The target was an AraC family transcriptional regulator from Parabacteroides: MDDEKNYAPHKEYIDNWIAGKSYLNETSRRHLIKEMGLNRNSFARFFRGTYCCDFKAWLNTLRLEEAKQMLVEYPDKPICEISDHVCMSRSTFHRLFSQKYNCTPLEYRQQVTKSTPI

The starting design was a 73-residue helical minibinder: SKSEEQREAAELAEKLIAELERLAPQMSDKDLREKAQSMVKEFAKKIKGKEFASDARAKLQLAFARILEKRKQ

Folding the sequences together gives this model.
Amino acid sequence: MDDEKNYAPHKEYIDNWIAGKSYLNETSRRHLIKEMGLNRNSFARFFRGTYCCDFKAWLNTLRLEEAKQMLVEYPDKPICEISDHVCMSRSTFHRLFSQKYNCTPLEYRQQVTKSTPI
Amino acid sequence: SKSEEQREAAELAEKLIAELERLAPQMSDKDLREKAQSMVKEFAKKIKGKEFASDARAKLQLAFARILEKRKQ
């Protein structure tokens, strides 16, 4: 178990990747792995050892949290434009958002923006 | 049960996020980054092997990034 095999540069890369909102791009696991100078196996060991979680679920959470913020910050932005921004199809976005937050994107926006019905 | 474990992990993550937000005004960016990284590491140790941990970890990492963005304002 090489749990502390100097993963500090890789942890820093992930921190910067999040701060730069790179999770919103059409970034695949393969691209991230290549940019970090790893292969599939070494990335899997690093990611599981450091974060103990599934990469795809982790990525989807980052994207959905960004969308949740956008629903509030841009109350007039169409839902489909928000799903496009976070790199999800409309159907996938609706399904995953509803599963995670127990409401639709529109319902969430209405709950937290205090939009006045006209 | 798995539902209870998932709830416990979410509660721990929310507690850590709240602590990070509470400490942020008292810390430099460097100290805050070190604190946030320590929290992620401790979270990973406490819930190691739990299938629902990815959600909670992503939220903690995102909360840290958002705090740093706000401090640049």

The site on the target was mostly helical. It included the aromatic residues Tyr51 and Trp58, a loop carrying Cys52, Cys53 and Asp54, and nonpolar side chains such as Ile18, Ala19 and Leu62. Polar and charged groups came from Glu12, Asp15, Thr61, Glu65 and Lys100, among others. All structures here were generated by computer, and every effect on binding was predicted from them rather than measured.

The first variant changed alanine 53 to glycine in the binder's third helix. The starting design could not be placed reliably on the target, so Ala53 had no assignable partners. Predicted affinity was about the same. The placement stayed uncertain without the methyl group, and the starting design remained the running best.

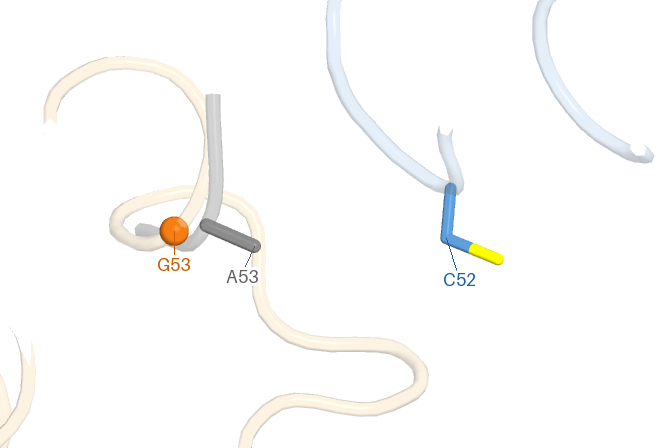
Alanine 53 to glycine, with the old side chain in gray, the new residue in orange and target Cys52 in blue. The close-ups each come from a single predicted structure, whose polar contacts are dashed; only those that persist from model to model count as bonds in the text.

Alanine 58 to phenylalanine put a large ring on the same helix, again at a position with no dependable contacts. This variant had lower predicted affinity and was dropped. It too lacked a settled binding mode, so contacts could not explain the decline.

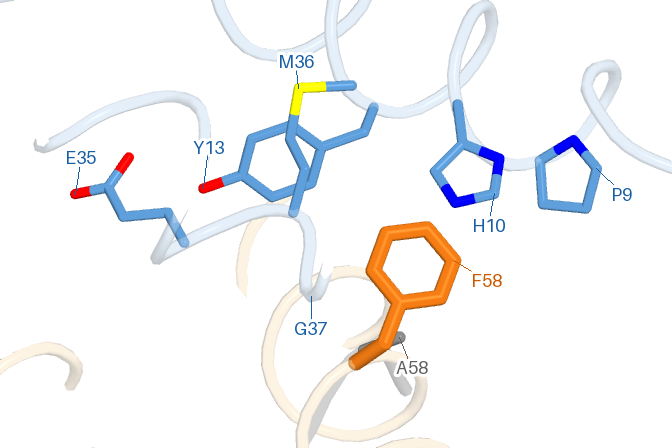
Alanine 58 to phenylalanine, with the old binder laid onto the new pose near target Pro9, His10, Tyr13 and Met36.

In a binder loop, lysine 48 to methionine removed a positive charge whose partners, if any, were unknown. Predicted affinity hardly moved. The model still could not position the binder with confidence, and Lys48 stayed.

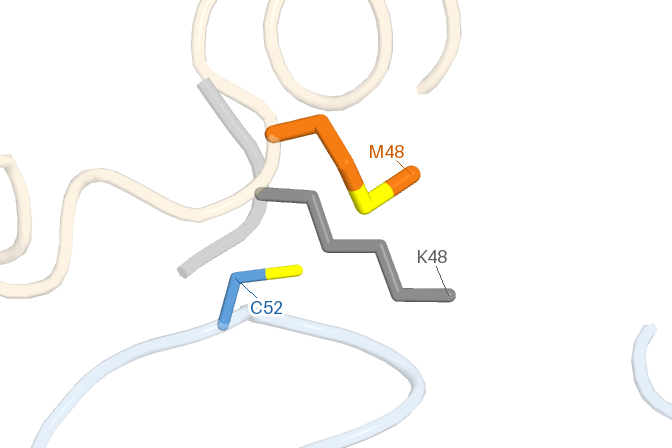
Lysine 48 to methionine, shown with target Cys52.

Lysine 50 to proline altered the beginning of the third helix, where the lysine had no reliably modelled contacts. Predicted affinity was higher, and this variant became the running best. The binder now had a defined pose, although Pro50 only grazed target Cys53. Proline restricts the backbone and is often well suited to the first turn of a helix, so the benefit may have come from shaping the binder itself.

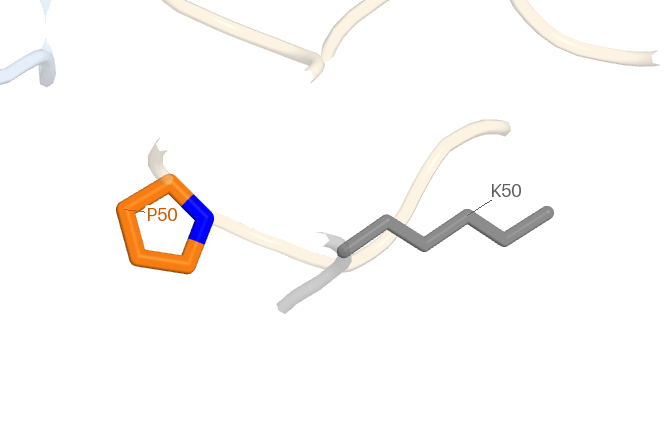
Lysine 50 to proline, with the old binder laid onto the new pose and no target residue near enough to draw.

On the Pro50 background came arginine 57 to isoleucine, also in the third helix. The arginine had rested against target Tyr51 and hydrogen-bonded to its backbone. The result was a far higher predicted affinity, and the mutation was carried forward. Ile57 nestled against target Tyr51 and Cys53. Binder Val40 also reached Tyr51, while binder Gln61 lost contact with target Trp58. A compact hydrocarbon probably suited this nonpolar patch better than a charged group, which is costly to withdraw from water.

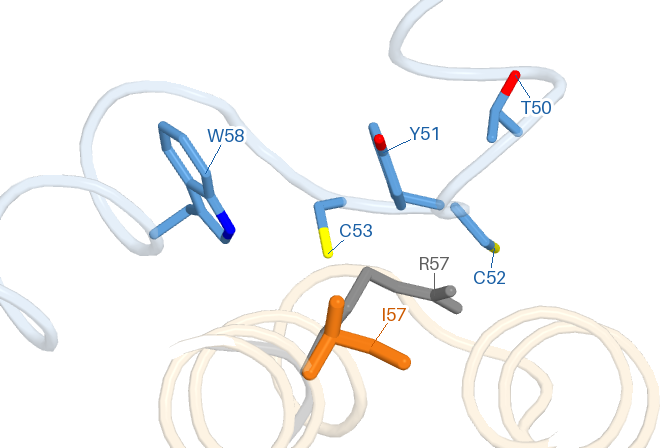
Arginine 57 to isoleucine, among target Thr50, Tyr51, Cys52, Cys53 and Trp58.

Serine 54 to glycine removed a third-helix side chain. The serine had touched target Cys53, Ala57 and Trp58 and hydrogen-bonded to the backbone of Asp54. Predicted affinity held level, so the running best kept Ser54. Glycine only brushed target Cys53, Trp58 and Thr61, but binder Ile57 gained contact with Trp58, which may have offset the loss.

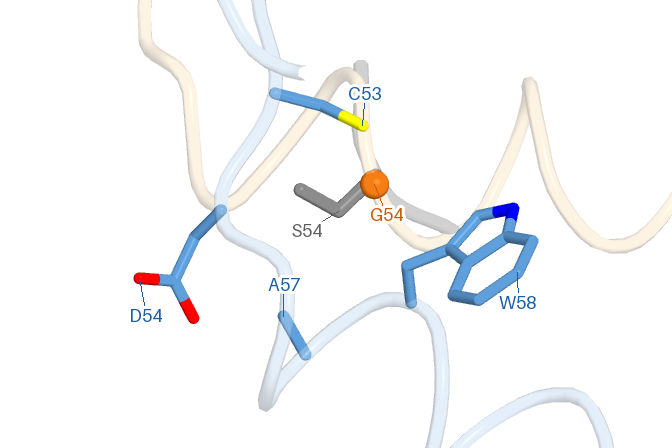
Serine 54 to glycine, beside target Cys53, Asp54, Ala57 and Trp58.

Further along that helix, lysine 59 to isoleucine replaced a residue that lay against target Thr61 and formed a salt bridge with Glu65. Predicted affinity came out lower, and the lysine was retained. Isoleucine still touched Glu65 but could not pair with its charge. Binder Arg66 also lost a hydrogen bond to target Gln69. These polar losses seemed to outweigh a renewed contact between binder Gln61 and target Trp58.

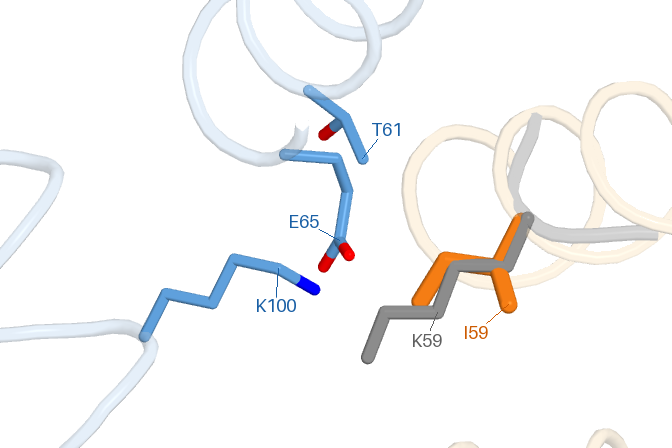
Lysine 59 to isoleucine, with target Thr61, Glu65 and Lys100.

In the binder's second helix, the next mutation was arginine 33 to leucine. Arg33 had leaned on target Glu12, formed a salt bridge with Asp15 and hydrogen-bonded to Asn16. There was no clear change in predicted affinity, and the running best stood. Leucine simply lay against Asp15, suggesting that a sizeable, helix-friendly side chain could make up for the polar bonds in this setting.

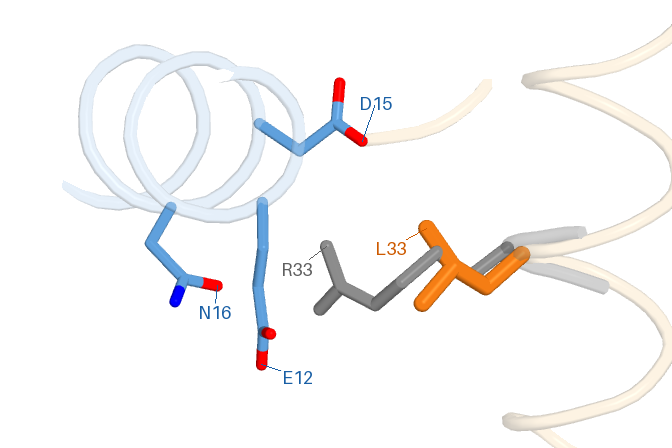
Arginine 33 to leucine, near target Glu12, Asp15 and Asn16.

Glutamate 69 to methionine changed a residue near the end of the third helix that had only skimmed target Ala19. The variant roughly matched the running best in predicted affinity and was not adopted. Methionine made fuller contact with Ala19, but covering so small a side chain apparently added little.

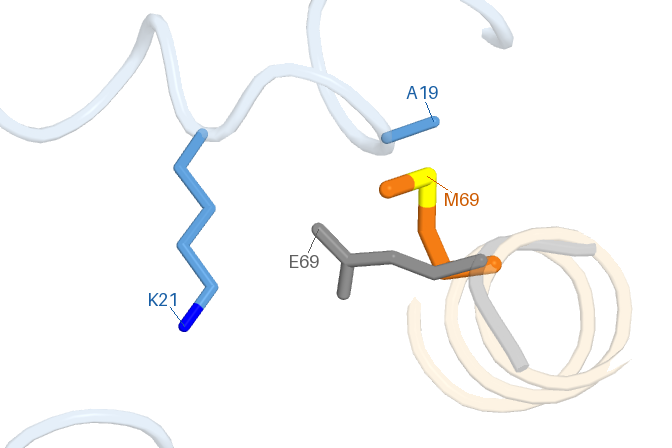
Glutamate 69 to methionine, with target Ala19 and Lys21.

Alanine 36 to arginine lengthened a second-helix residue that had made no consistent contact with the target. With higher predicted affinity, this variant became the running best, adding Arg36 to Pro50 and Ile57. The arginine formed a salt bridge with target Asp15, while binder Gln37 shifted its hydrogen bond from Asp15 to the backbone of target Thr50. Binder Gln61 met target Trp58 and binder Leu62 met the target's own Leu62, though binder Arg66 lost its bond to target Gln69. The new charge pair was a likely source of the gain, perhaps helped by these adjustments.

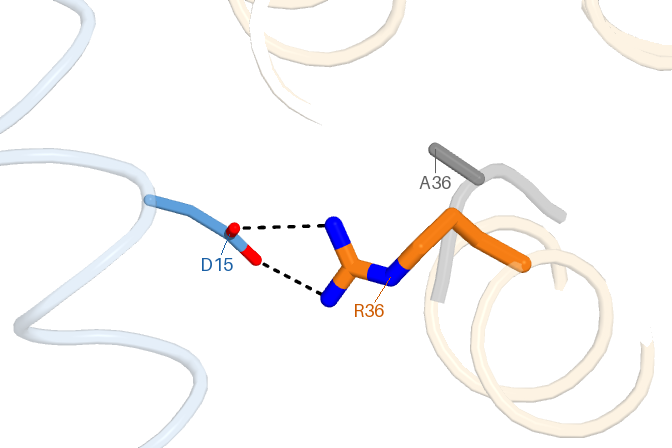
Alanine 36 to arginine, shown with target Asp15.

One helical turn onward, valine 40 to methionine replaced a short, branched side chain that sat against target Tyr51. The mutation lowered predicted affinity and was discarded. Methionine touched the same tyrosine, so the contacts alone offered no explanation. One possibility was that its flexible chain cost more to hold in place without reaching any new partner.

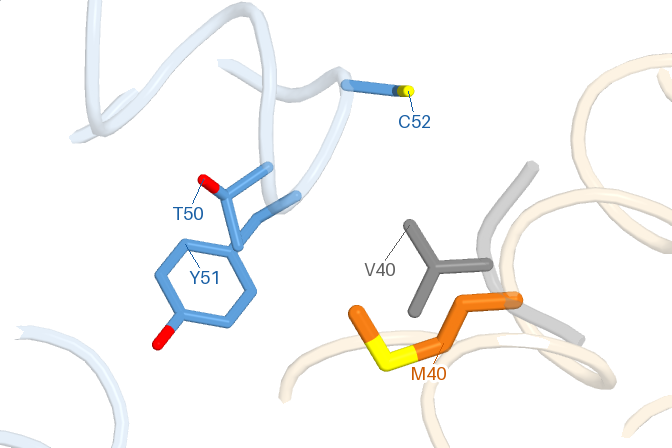
Valine 40 to methionine, beside target Thr50, Tyr51 and Cys52.

Leucine 62 to isoleucine moved the branch point of a third-helix side chain that touched target Leu62 and Glu65. Predicted affinity was essentially unchanged, and the binder kept its leucine. Isoleucine met the same partners, so this position appeared to accept either shape.

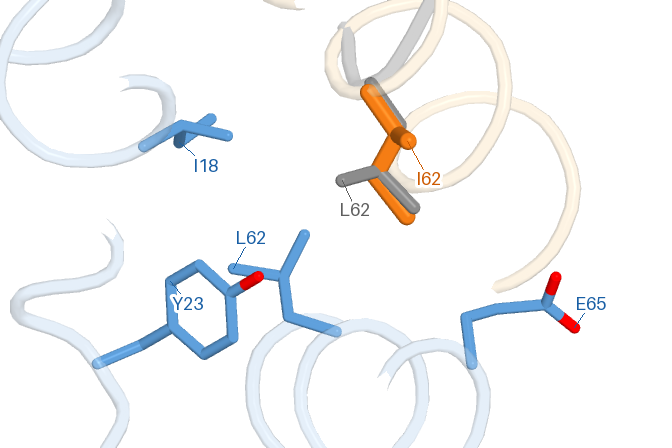
Binder leucine 62 to isoleucine, with target Ile18, Tyr23, Leu62 and Glu65.

Valine 40 to isoleucine returned to the second-helix residue facing target Tyr51. This left predicted affinity about where it was, and Val40 remained. Isoleucine kept the Tyr51 contact and extended to target Cys52. Like valine, and unlike methionine, it branches next to the backbone, which suggested that a compact, restrained shape mattered more here than extra reach.

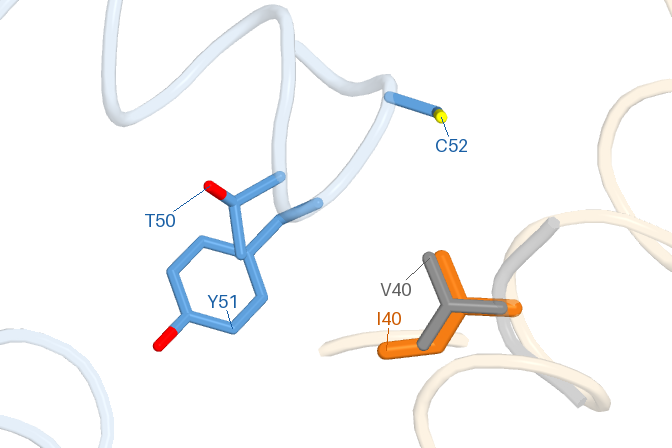
Valine 40 to isoleucine, beside target Thr50, Tyr51 and Cys52.

Alanine 58 to leucine enlarged a third-helix residue that, in the running best, was tucked against target Trp58, Thr61 and Leu62. Lower predicted affinity followed, and the variant was set aside. Leucine kept those partners, and binder Ser54 and Ile57 picked up target Cys52. On the second helix, however, Gln37, Val40 and Ala44 lost their respective contacts with target Thr50, Tyr51 and Cys52. The added bulk probably tilted the binder, a reminder that a mutation can keep its own contacts while disturbing others.

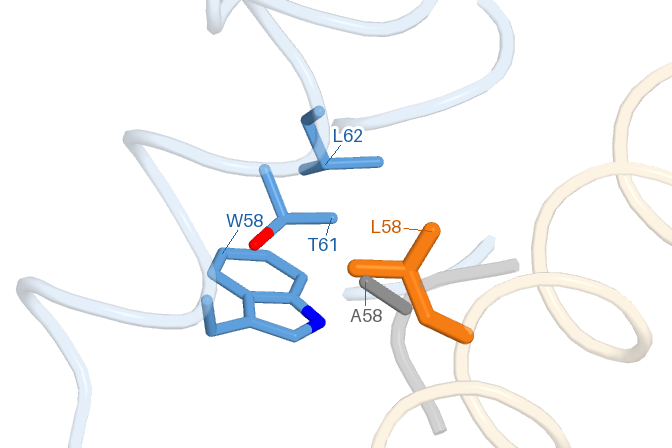
Alanine 58 to leucine, with target Trp58, Thr61 and Leu62.

Alanine 44 to valine added bulk where the second helix touched target Cys52. The two designs were similar in predicted affinity, so Ala44 stayed. Valine contacted the same cysteine, and there seemed to be room for its extra carbons but little to gain from them.

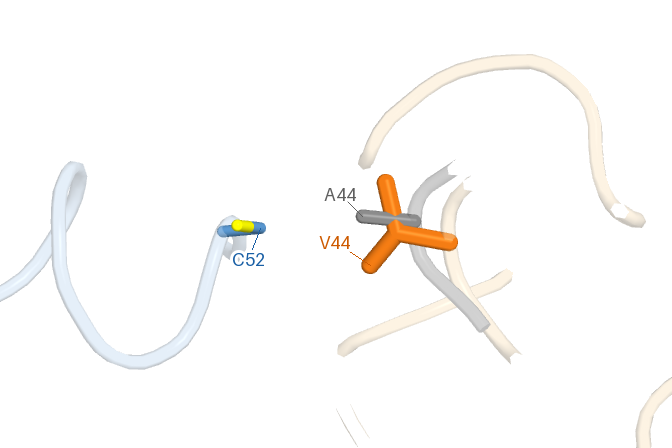
Alanine 44 to valine, next to target Cys52.

Arginine 33 to threonine shortened a second-helix residue that now lay along target Lys11 and Glu12 and paired with Asp15. Predicted affinity was lower, and Arg33 was kept. Threonine scarcely reached Asp15, and binder Ala65 and Glu69 lost contact with target Ile18 and Ala19, respectively. Since leucine had been tolerated here, lost charge alone was an unlikely explanation. Threonine's shorter reach and weaker preference for helices may have mattered, although leucine had been tested before Arg36 was present.

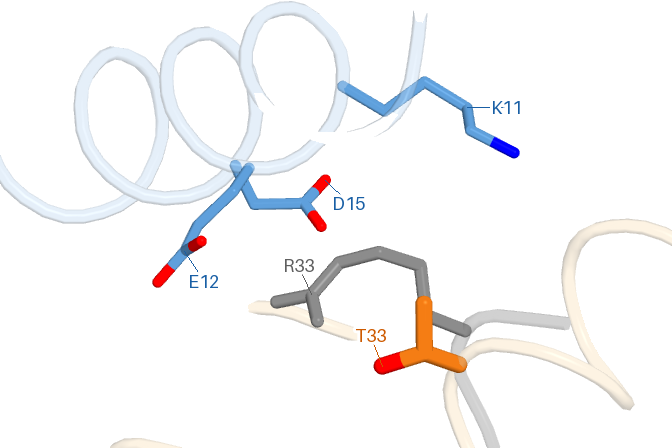
Arginine 33 to threonine, near target Lys11, Glu12 and Asp15.

Alanine 58 to tyrosine placed an aromatic ring where the binder's methyl group met target Trp58, Thr61 and Leu62. Predicted affinity was far lower, leaving the running best in place. Tyrosine touched Thr61 and Leu62 and hydrogen-bonded to target Glu65 and Lys100, but no longer contacted Trp58. Binder Val40 came off target Tyr51, and binder Ser54 lost its hold on target Asp54 and Ala57. As with leucine, the side chain was probably too large for the binder to seat closely, and new hydrogen bonds did not compensate.

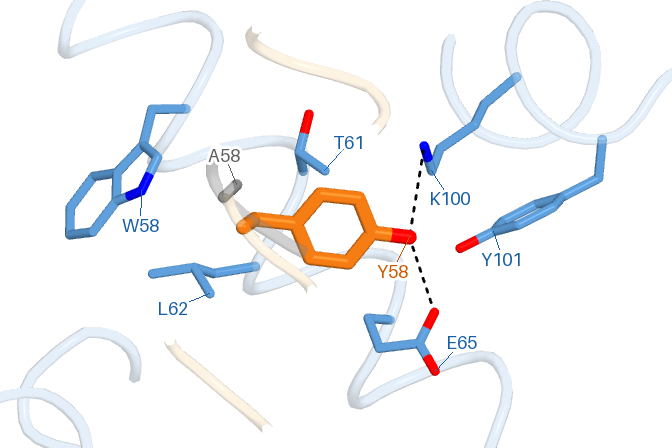
Alanine 58 to tyrosine, among target Trp58, Thr61, Leu62, Glu65, Lys100 and Tyr101.

Aspartate 55 to leucine replaced a third-helix residue that hydrogen-bonded to target Thr61 and formed a salt bridge with Lys100. The variant showed lower predicted affinity and was not kept. Leucine touched both residues but could form neither polar bond, so this spot likely called for a matching charge or a hydrogen-bond acceptor.

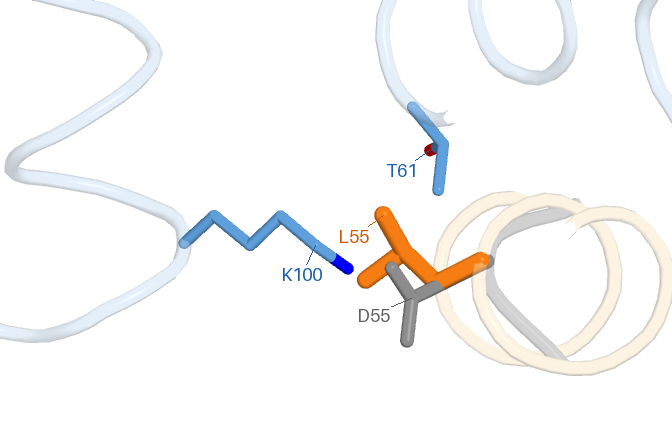
Aspartate 55 to leucine, with target Thr61 and Lys100.

The best design overall combined lysine 50 to proline, arginine 57 to isoleucine and alanine 36 to arginine. Its predicted affinity was far higher than that of the starting design, and its interface was modelled with confidence.

Its sequence was: SKSEEQREAAELAEKLIAELERLAPQMSDKDLREKRQSMVKEFAKKIKGPEFASDAIAKLQLAFARILEKRKQ

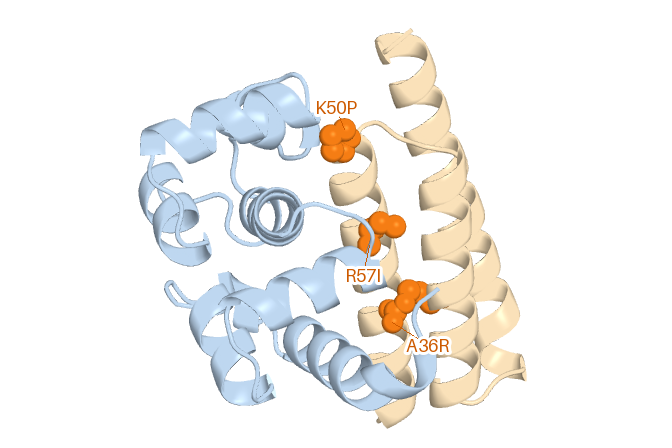
The whole final complex, with the target in pale blue, the binder in pale orange and the mutated side chains as orange spheres.

Taken together, the predictions favored a binder that presented its second and third helices to the target, with compact nonpolar residues around target Tyr51 and Trp58. Binder position 57 did much better with isoleucine than arginine, position 40 suited valine or isoleucine, and position 58 preferred alanine to every larger residue tried. Binder Gln61 added contacts with both aromatic residues, while Pro50 seemed to help mainly through the backbone.

Around that core, the predictions favored complementary charges: binder Arg36 facing target Asp15, binder Asp55 facing target Lys100, and lysine at binder position 59, near target Thr61 and Glu65. Binder position 33 accepted arginine or leucine, and the substitutions tried at 44, 54, 62 and 69 made little difference. The changes to avoid, by these predictions, were extra bulk at binder position 58, methionine at 40, threonine at 33, and nonpolar replacements for Asp55 or Lys59.